Scientist: The target is the KH type-2 domain of the GTPase Era from Rippkaea orientalis: IREQILQQTRQEIPHSVAIVIEKVEETPTLTRVFAAINVERDSQKGIIIGKKGAMLKAIGTAAREQMQKLITGEVYLQLFVKVEP

The starting nanobody, numbered sequentially along its chain, is: EVQLVESGGGVVQPGGSLRLSCAASGFTVSSLKMYWYRQAAGIERELIASISKDGSTEYVDSVKGRFTISRDNSENTMYLQMNSLRAEDTGLYYCTAERIYLRNPYQVDIRSYWGQGTLVTVSS

Modelled complex:
Amino acid sequence: IREQILQQTRQEIPHSVAIVIEKVEETPTLTRVFAAINVERDSQKGIIIGKKGAMLKAIGTAAREQMQKLITGEVYLQLFVKVEP
Amino acid sequence: EVQLVESGGGVVQPGGSLRLSCAASGFTVSSLKMYWYRQAAGIERELIASISKDGSTEYVDSVKGRFTISRDNSENTMYLQMNSLRAEDTGLYYCTAERIYLRNPYQVDIRSYWGQGTLVTVSS
């Protein structure tokens, strides 16, 4: 499932952005997905977040919609930006 | 508390029409992106239509030209107008909504909410 999520999100998001699925918690009614957007430098955080978080929100919506194709029930996506040199 | 309650399902002949309603509470229908899904027996559920906060709509090819998603802010309700119904449209129809939380400058939480569904049966 993680590989399929990564493959689908790459199709919707620029290739310079790496999304890593860190954890998946499943219950019968809710699936929680913990994911990170890894950037190489702290200065790149602002680019990914965008004005008032708009870019991060757009990335998050696209990712959740793709995950919802694979996940039965409600999806709770926690998406955060971190620096990984 | 977010709640979504679907209604308007029923039995209709092929070629007929139905309008589904999704009454929302806990949020204003124009404040979240909302979706319609359907699930036929023995088949995985399918996203069929969505309406963004700005009013932009998207449809899957199998319903384009036949189904129309809309919302009414005064009633706080989303609708799905279904025309030219076919037997293949039979299924349980769900409304859903997406809420986005910006936890801090570098973290966003995104959650979906689902109703219980309303049954549409298209049979001769």
């Amino acid at each position: 499932i993680r590989e399929q999520i990564l493959q689908q999100t790459r199709q919707e998001i620029p290739h310079s952005v790496a999304i890593v699925i860190e954890k998946v918690e499943e219950t019968p009614t809710l699936t929680r997905v913990f994911a990170a957007i890894n950037v190489e430098r702290d200065s790149q955080k602002g680019i990914i977040i965008g004005k008032k978080g708009a870019m991060l929100k757009a990335i998050g919506t696209a990712a959740r919609e793709q995950m919802q194709k694979l996940i039965t029930g409600e999806v709770y996506l926690q998406l955060f930006v971190k620096v990984e040199p | 508390e977010v709640q979504l309650v679907e209604s308007g399902g029923g039995v209709v002949q092929p070629g007929g029409s139905l309008r589904l309603s999704c009454a929302a509470s806990g949020f204003t229908v124009s404040s979240l992106k909302m979706y319609w899904y359907r699930q036929a027996a023995g088949i995985e559920r399918e996203l069929i239509a969505s309406i963004s906060k700005d009013g932009s709509t998207e449809y899957v090819d199998s319903v384009k030209g036949r189904f129309t998603i809309s919302r009414d802010n005064s009633e706080n309700t989303m609708y799905l107008q279904m025309n030219s119904l076919r037997a293949e449209d039979t299924g349980l129809y769900y409304c859903t909504a997406e809420r986005i939380y910006l936890r801090n400058p570098y973290q966003v939480d995104i959650r979906s909410y689902w109703g219980q569904g309303t049954l549409v049966t298209v049979s001769s």

All structures and binding effects here are computed predictions rather than measurements.

What do isoleucine 100 to threonine and glutamine 107 to tryptophan in the binder do to the interaction?

Colleague: Nothing notable; the predicted interaction holds. These CDR3 positions still lie against the target's Lys57 and Phe80, respectively, and the larger ring brings no evident advantage in this pairing. The starting design remains the parent sequence.

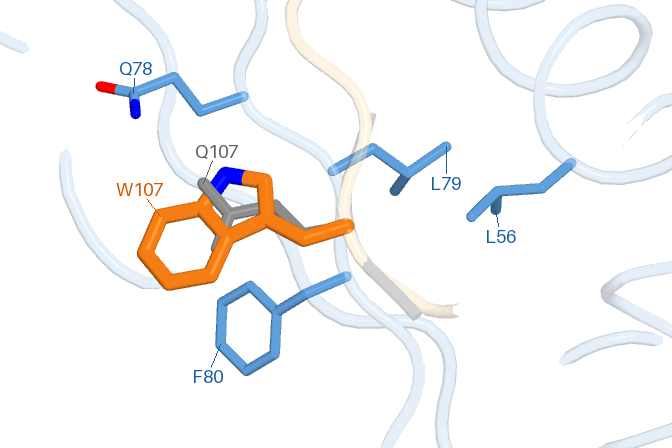
Glutamine 107 to tryptophan, with the old side chain gray, the new one orange and target residues, including Gln78 and Phe80, blue. In every panel, a dashed line is a polar contact in that particular model; the text counts only contacts that most of the models share.

Scientist: Does lysine 33 to asparagine bring about stronger binding?

Colleague: No, predicted binding weakens sharply. This CDR1 lysine forms a salt bridge with the target's helical Glu65, whereas the shorter, neutral asparagine makes no lasting contact. The binder's Tyr35 loses hold of Glu65 too.

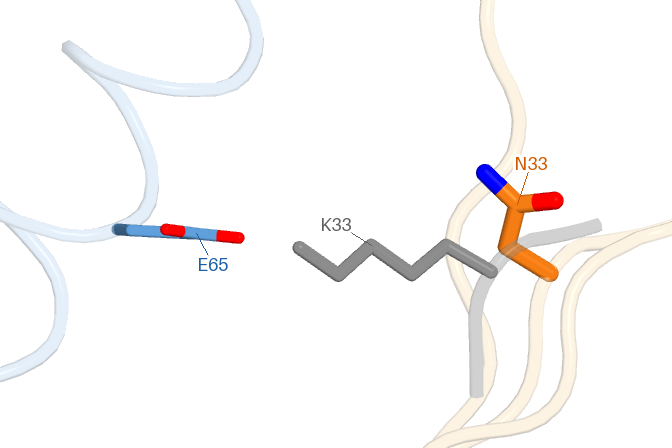
Lysine 33 to asparagine, with target Glu65.

Scientist: How would a mutant carrying valine 108 to leucine and serine 112 to tyrosine fare?

Colleague: Worse than the parent sequence, the predictions say. Leu108 trades packing against target Leu79 for Lys57. Tyr112 gains a hydrogen bond to target Arg64 but loses serine's side-chain bonds to Gln68 and the Val75 backbone. Either enlargement could be responsible.

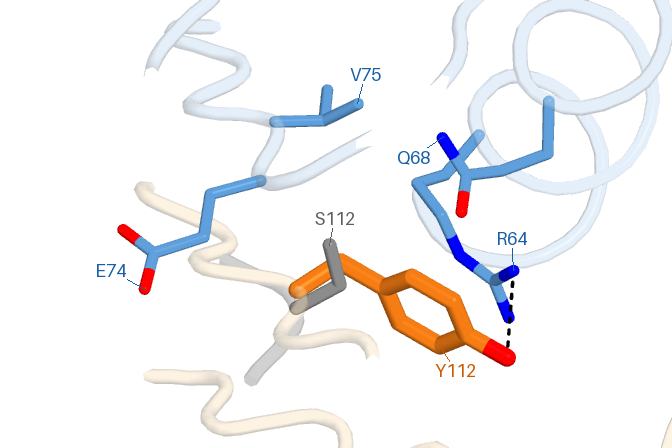
Serine 112 to tyrosine, with target Arg64, Gln68 and Val75.

Scientist: Is arginine 103 to tyrosine with arginine 111 to histidine worth synthesizing for tighter binding?

Colleague: No, it is predicted to bind worse. Position 103 gives up its hydrogen bond to target Tyr76 and only grazes it. At 111, a hydrogen bond replaces the salt bridge with target Glu74, plausibly a poorer match for that negative charge.

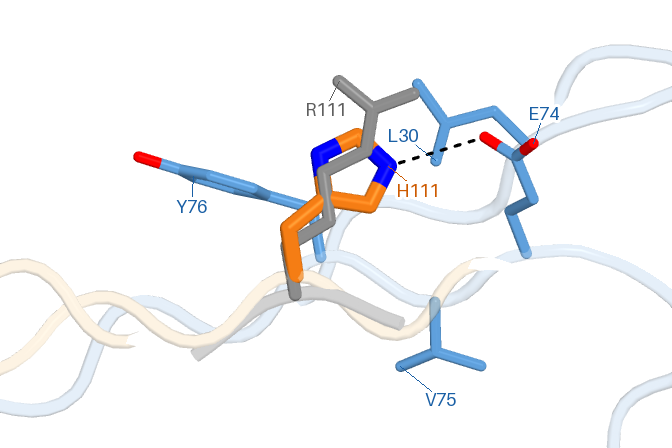
Arginine 111 to histidine, with target Glu74 and Tyr76.

Scientist: With valine 108 to tryptophan and isoleucine 110 to tyrosine, would binding get stronger?

Colleague: No, it is expected to weaken. Both rings reach more target residues, but the binder's Tyr35 and Glu98 lose hydrogen bonds to target Glu65 and Thr61. Bulk between the target's helix and strand may displace these neighbours.

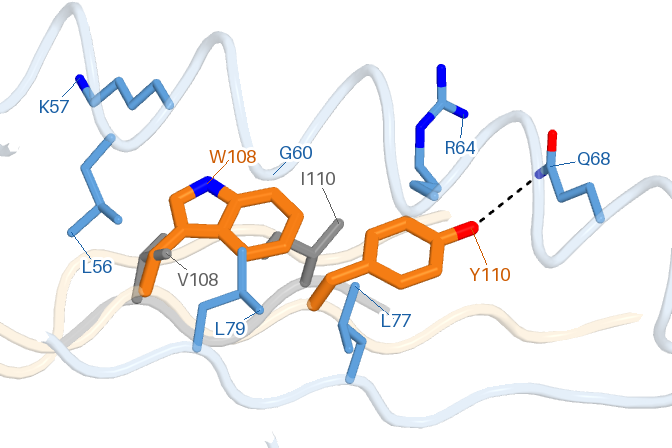
Valine 108 to tryptophan and isoleucine 110 to tyrosine, with target Leu56, Arg64, Leu77 and Leu79.

Scientist: Do glutamine 107 to arginine and isoleucine 110 to valine give better affinity?

Colleague: Yes, predicted affinity improves, and this mutant becomes the parent sequence. Arg107 still rests on target Phe80. Val110 stops packing against target Leu77 but keeps their backbone hydrogen bond and its contacts with Gly60 and Arg64. These contacts don't explain the gain.

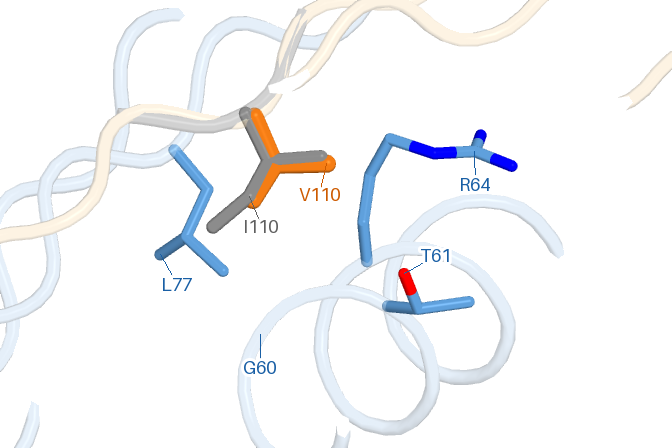
Isoleucine 110 to valine, with target Gly60, Arg64 and Leu77.

Scientist: What do leucine 32 to tyrosine and tyrosine 106 to asparagine do to the interaction?

Colleague: They loosen the modelled interaction. Neither residue at CDR1 position 32 holds the target steadily, and 106 keeps its backbone bond with target Val81. The cost may be indirect, as binder Leu102 and Asp109 lose packing against Lys57 and Gln78.

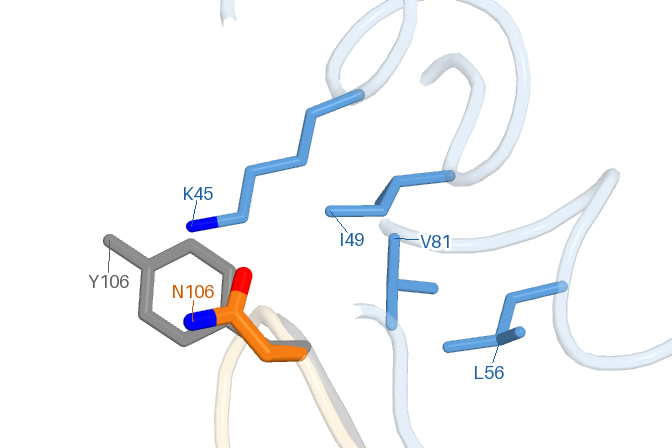
Tyrosine 106 to asparagine, with target Lys45 and Val81.

Scientist: Does glutamate 98 to asparagine produce stronger binding than the parent sequence has?

Colleague: No, computed binding is far weaker. Glu98 forms a salt bridge with Arg64 and a hydrogen bond with Thr61 on the target helix. Asparagine loses both, though it hydrogen-bonds to Arg64, suggesting that the negative charge matters.

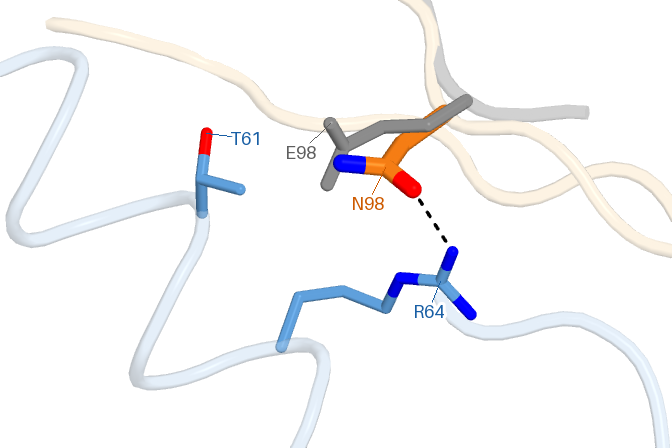
Glutamate 98 to asparagine, with target Thr61 and Arg64.

Scientist: How would the binder fare with tyrosine 106 to asparagine alone?

Colleague: It is predicted to fare better, so the edit joins the parent sequence. Asn106 keeps the backbone bond with target Val81 and now nestles against Lys45, which may suit a small polar group. The earlier paired loss therefore points to Tyr32, alone or in combination.

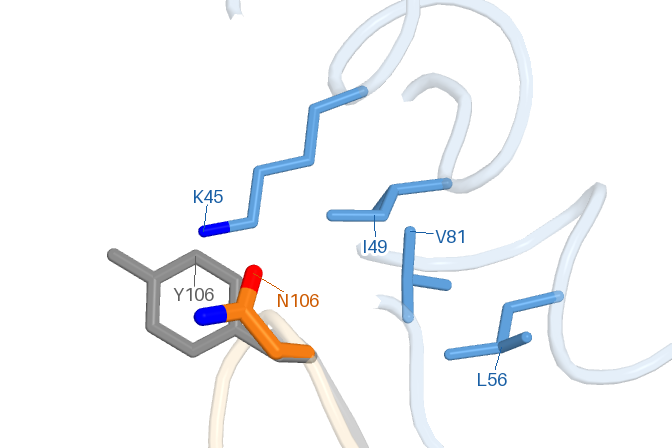
Tyrosine 106 to asparagine, with target Lys45, Ile49 and Val81.

Scientist: Is the arginine 111 to phenylalanine mutant worth making for tighter binding?

Colleague: No, it is expected to bind much worse. Phenylalanine preserves packing against target Tyr76 but cannot form the salt bridge with Glu74. Covering the aromatic neighbour apparently isn't enough without the charge pair.

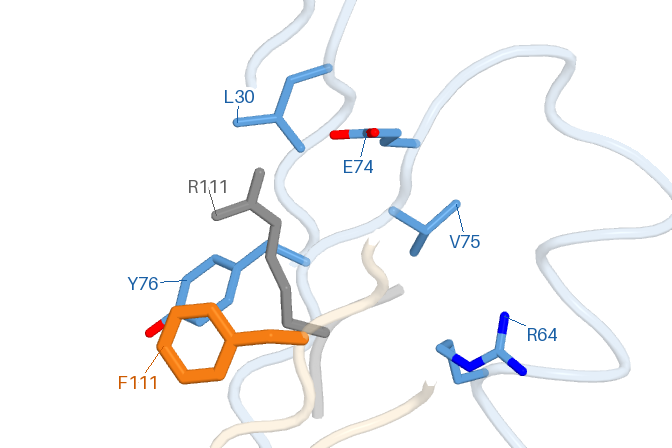
Arginine 111 to phenylalanine, with target Glu74 and Tyr76.

Scientist: If the binder carried arginine 107 to isoleucine and aspartate 109 to valine, would binding strengthen?

Colleague: No, predicted binding stays about the same, and neither edit is kept. Ile107 touches target Gln78 as well as Phe80. Val109 still leans on target Tyr76 but loses the hydrogen bond to it and the Gln78 contact. These positions seem tolerant, though opposing effects could cancel.

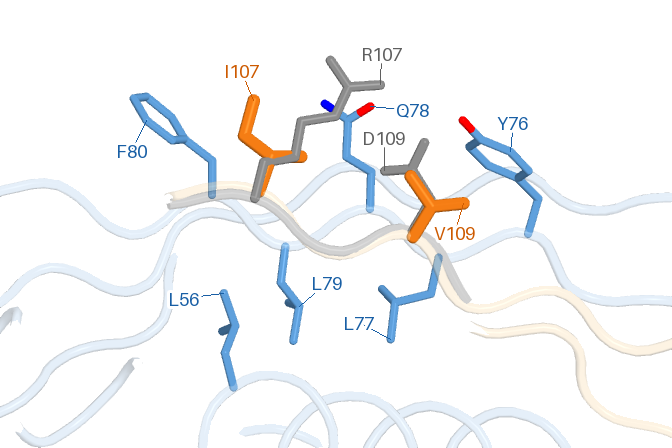
Arginine 107 to isoleucine and aspartate 109 to valine, with target Tyr76, Gln78 and Phe80.

Scientist: Do tyrosine 35 to glutamate and aspartate 109 to tyrosine improve affinity?

Colleague: No, modelled affinity is far poorer. Glu35 forms a salt bridge with target Arg64 but puts a negative charge beside Glu65, which tyrosine hydrogen-bonds to, and binder Lys33 loses its bridge there. Repulsion is a plausible cause, though Tyr109 also lacks the hydrogen bond to target Tyr76.

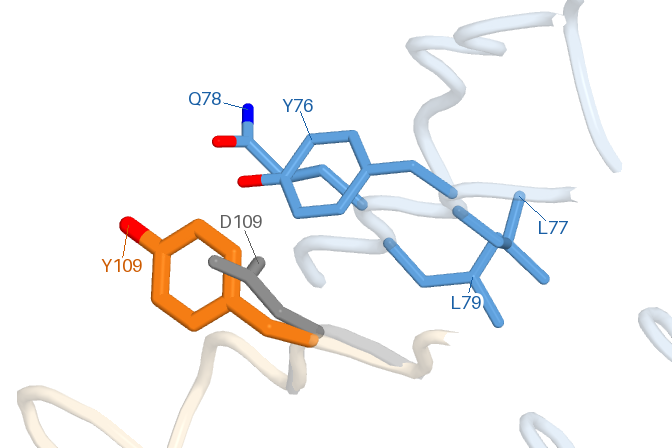
Aspartate 109 to tyrosine, with target Tyr76 and Gln78.

Scientist: What happens to the interaction with glutamate 98 to alanine and arginine 111 to glutamate?

Colleague: It is predicted to loosen greatly. The salt bridges to target Arg64 and Glu74 both vanish. Ala98 merely touches Arg64, and Glu111 only brushes the target strand. This agrees with the single edits that remove either charge.

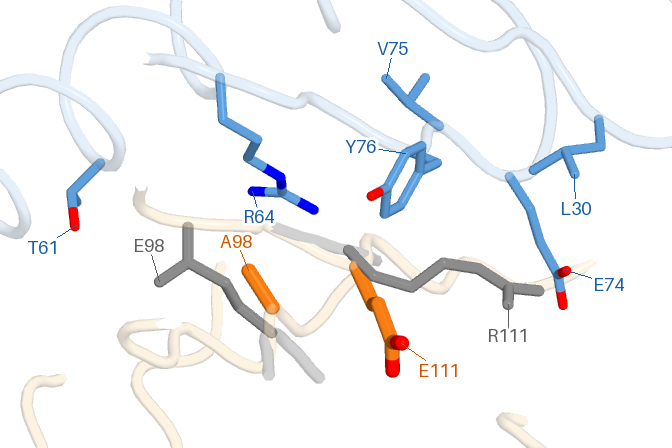
Glutamate 98 to alanine and arginine 111 to glutamate, with target Thr61, Arg64 and Glu74.

Scientist: Do asparagine 106 to tyrosine and serine 112 to aspartate lead to stronger binding?

Colleague: No, computed binding weakens. Asp112 keeps serine's contacts and adds a salt bridge to target Arg64, while Tyr106 loses contact with target Lys45. Undoing the favorable edit at 106 could account for the decline, so aspartate's own effect is unclear.

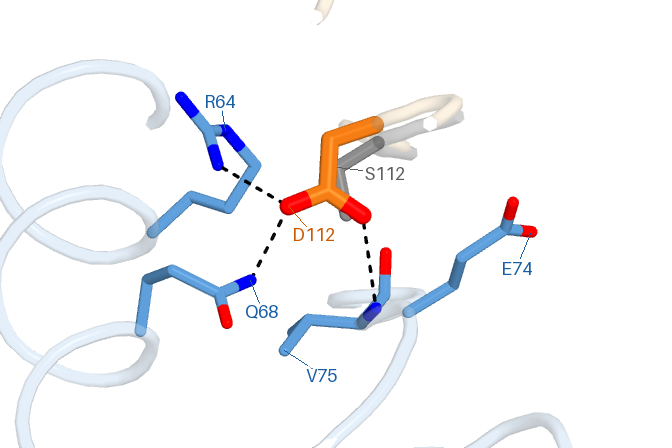
Serine 112 to aspartate, with target Arg64, Gln68 and Val75.

Scientist: How would tyrosine 101 to arginine with arginine 107 to glutamine fare against the parent sequence?

Colleague: Slightly better, by prediction, and both edits carry forward. Gln107 lies against target Gln78 as well as Phe80, while position 101 has no stable contact before or after. Binder Leu102 shifts from target Lys57 to Gly53. The small gain can't be assigned to either edit.

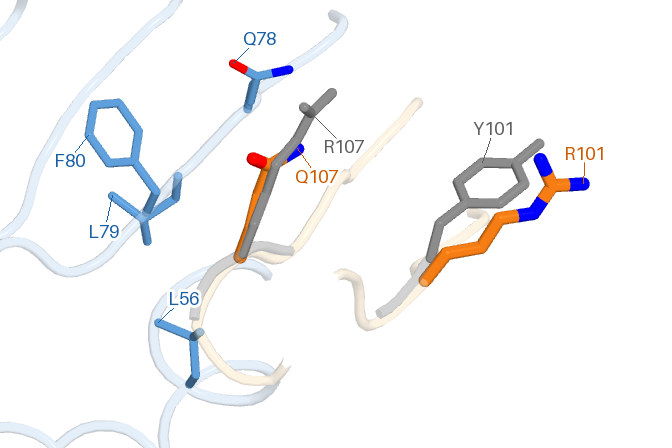
Tyrosine 101 to arginine and arginine 107 to glutamine, with target Gln78 and Phe80.

Scientist: For tighter binding, is leucine 102 to tryptophan with asparagine 106 to methionine worth synthesizing?

Colleague: No, its predicted binding is worse. Trp102 spreads beyond target Gly53 to Lys52 and Lys57. Met106 still touches target Lys45 but lacks the side-chain hydrogen bond that asparagine now makes to the Val81 backbone. That loss may outweigh the added packing, or tryptophan may fit poorly.

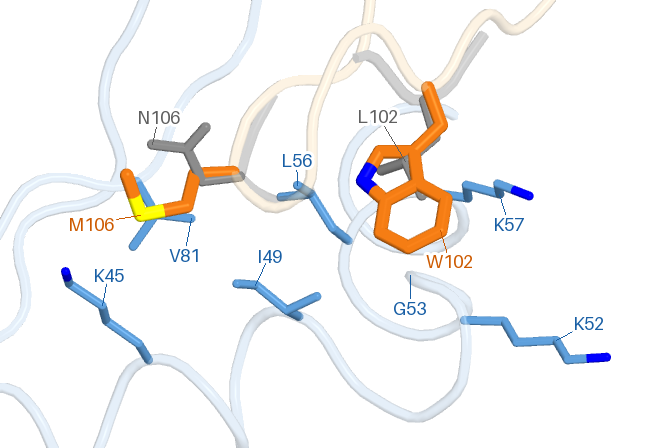
Leucine 102 to tryptophan and asparagine 106 to methionine, with target Lys45, Gly53, Lys57 and Val81.

Scientist: Would binding get stronger with valine 110 to isoleucine?

Colleague: No, it is predicted to weaken, even though isoleucine regains packing against target Leu77. This isolates valine as the preferred residue of the two. The contacts don't show why; perhaps space beside the target helix is tight.

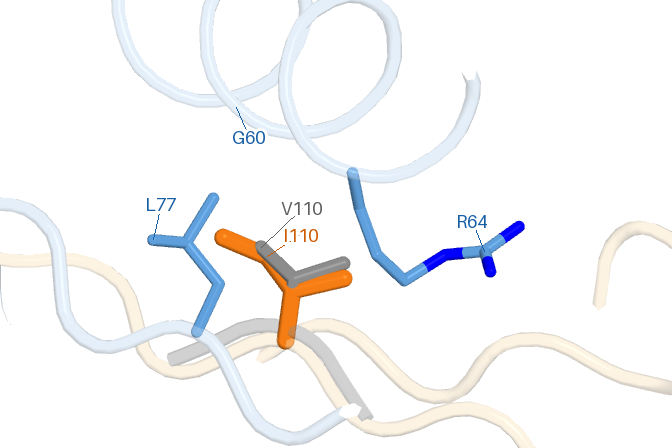
Valine 110 to isoleucine, with target Gly60, Arg64 and Leu77.

Scientist: Does serine 112 to leucine give better affinity than the parent sequence has?

Colleague: No, predicted affinity is much poorer. Leucine still touches target Arg64 but loses every hydrogen bond serine makes with Gln68 and Val75, including the backbone pairing. Binder Tyr35 and Glu98 also lose their polar links to Arg64, suggesting that a bulky, nonpolar group disrupts the surrounding network.

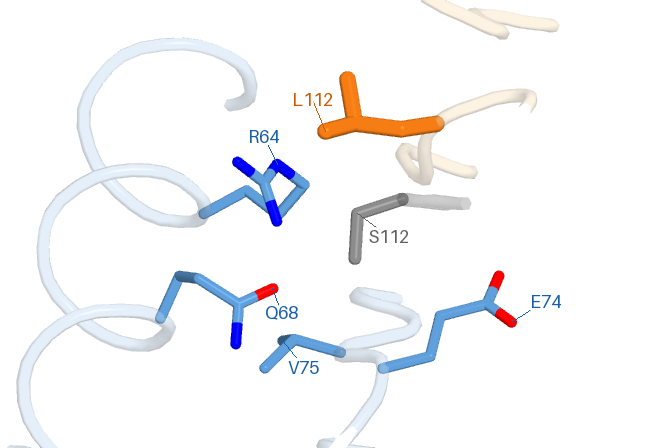
Serine 112 to leucine, with target Arg64, Gln68 and Val75.

Scientist: Which design is best overall?

Colleague: The one carrying tyrosine 101 to arginine, tyrosine 106 to asparagine and isoleucine 110 to valine, with the original glutamine back at 107. It is predicted to be far better than the start, with a confidently modelled interface. Its sequence is: EVQLVESGGGVVQPGGSLRLSCAASGFTVSSLKMYWYRQAAGIERELIASISKDGSTEYVDSVKGRFTISRDNSENTMYLQMNSLRAEDTGLYYCTAERIRLRNPNQVDVRSYWGQGTLVTVSS

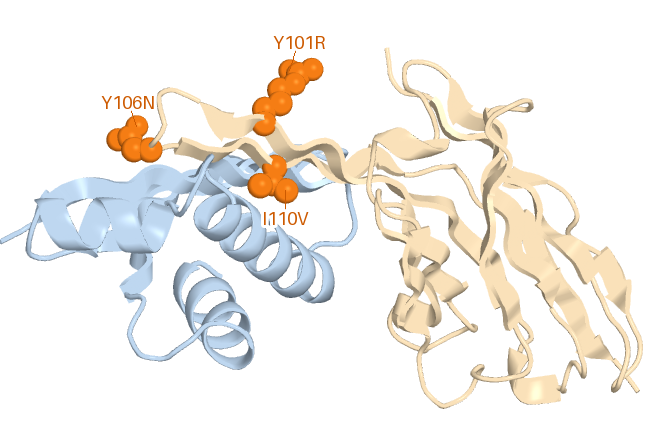
The final complex, with the target pale blue, the binder pale orange and side chains that differ from the start as orange spheres.

Scientist: What does this target want from a binder?

Colleague: The predictions favor a CDR3 that runs along the target's strand, with binder positions 106, 108, 110 and 112 pairing backbone to backbone with Val81, Leu79, Leu77 and Val75. Compact side chains suit this row: asparagine at 106, valine at 110, serine at 112 and probably valine at 108, which changes only in paired edits. The intervening positions 107 and 109 appear more permissive.

They also favor three charge pairs: binder Lys33 with target Glu65, binder Glu98 with target Arg64, and binder Arg111 with target Glu74. The binder's Tyr35 supports the first two by hydrogen-bonding to both helix residues.

They argue against removing those charges or putting leucine at 112 and, less certainly, against an acid at 35 or large rings at 32, 108 and 110. Touching more of the target does not by itself improve predicted binding, especially when the polar contacts along its helix are lost in exchange.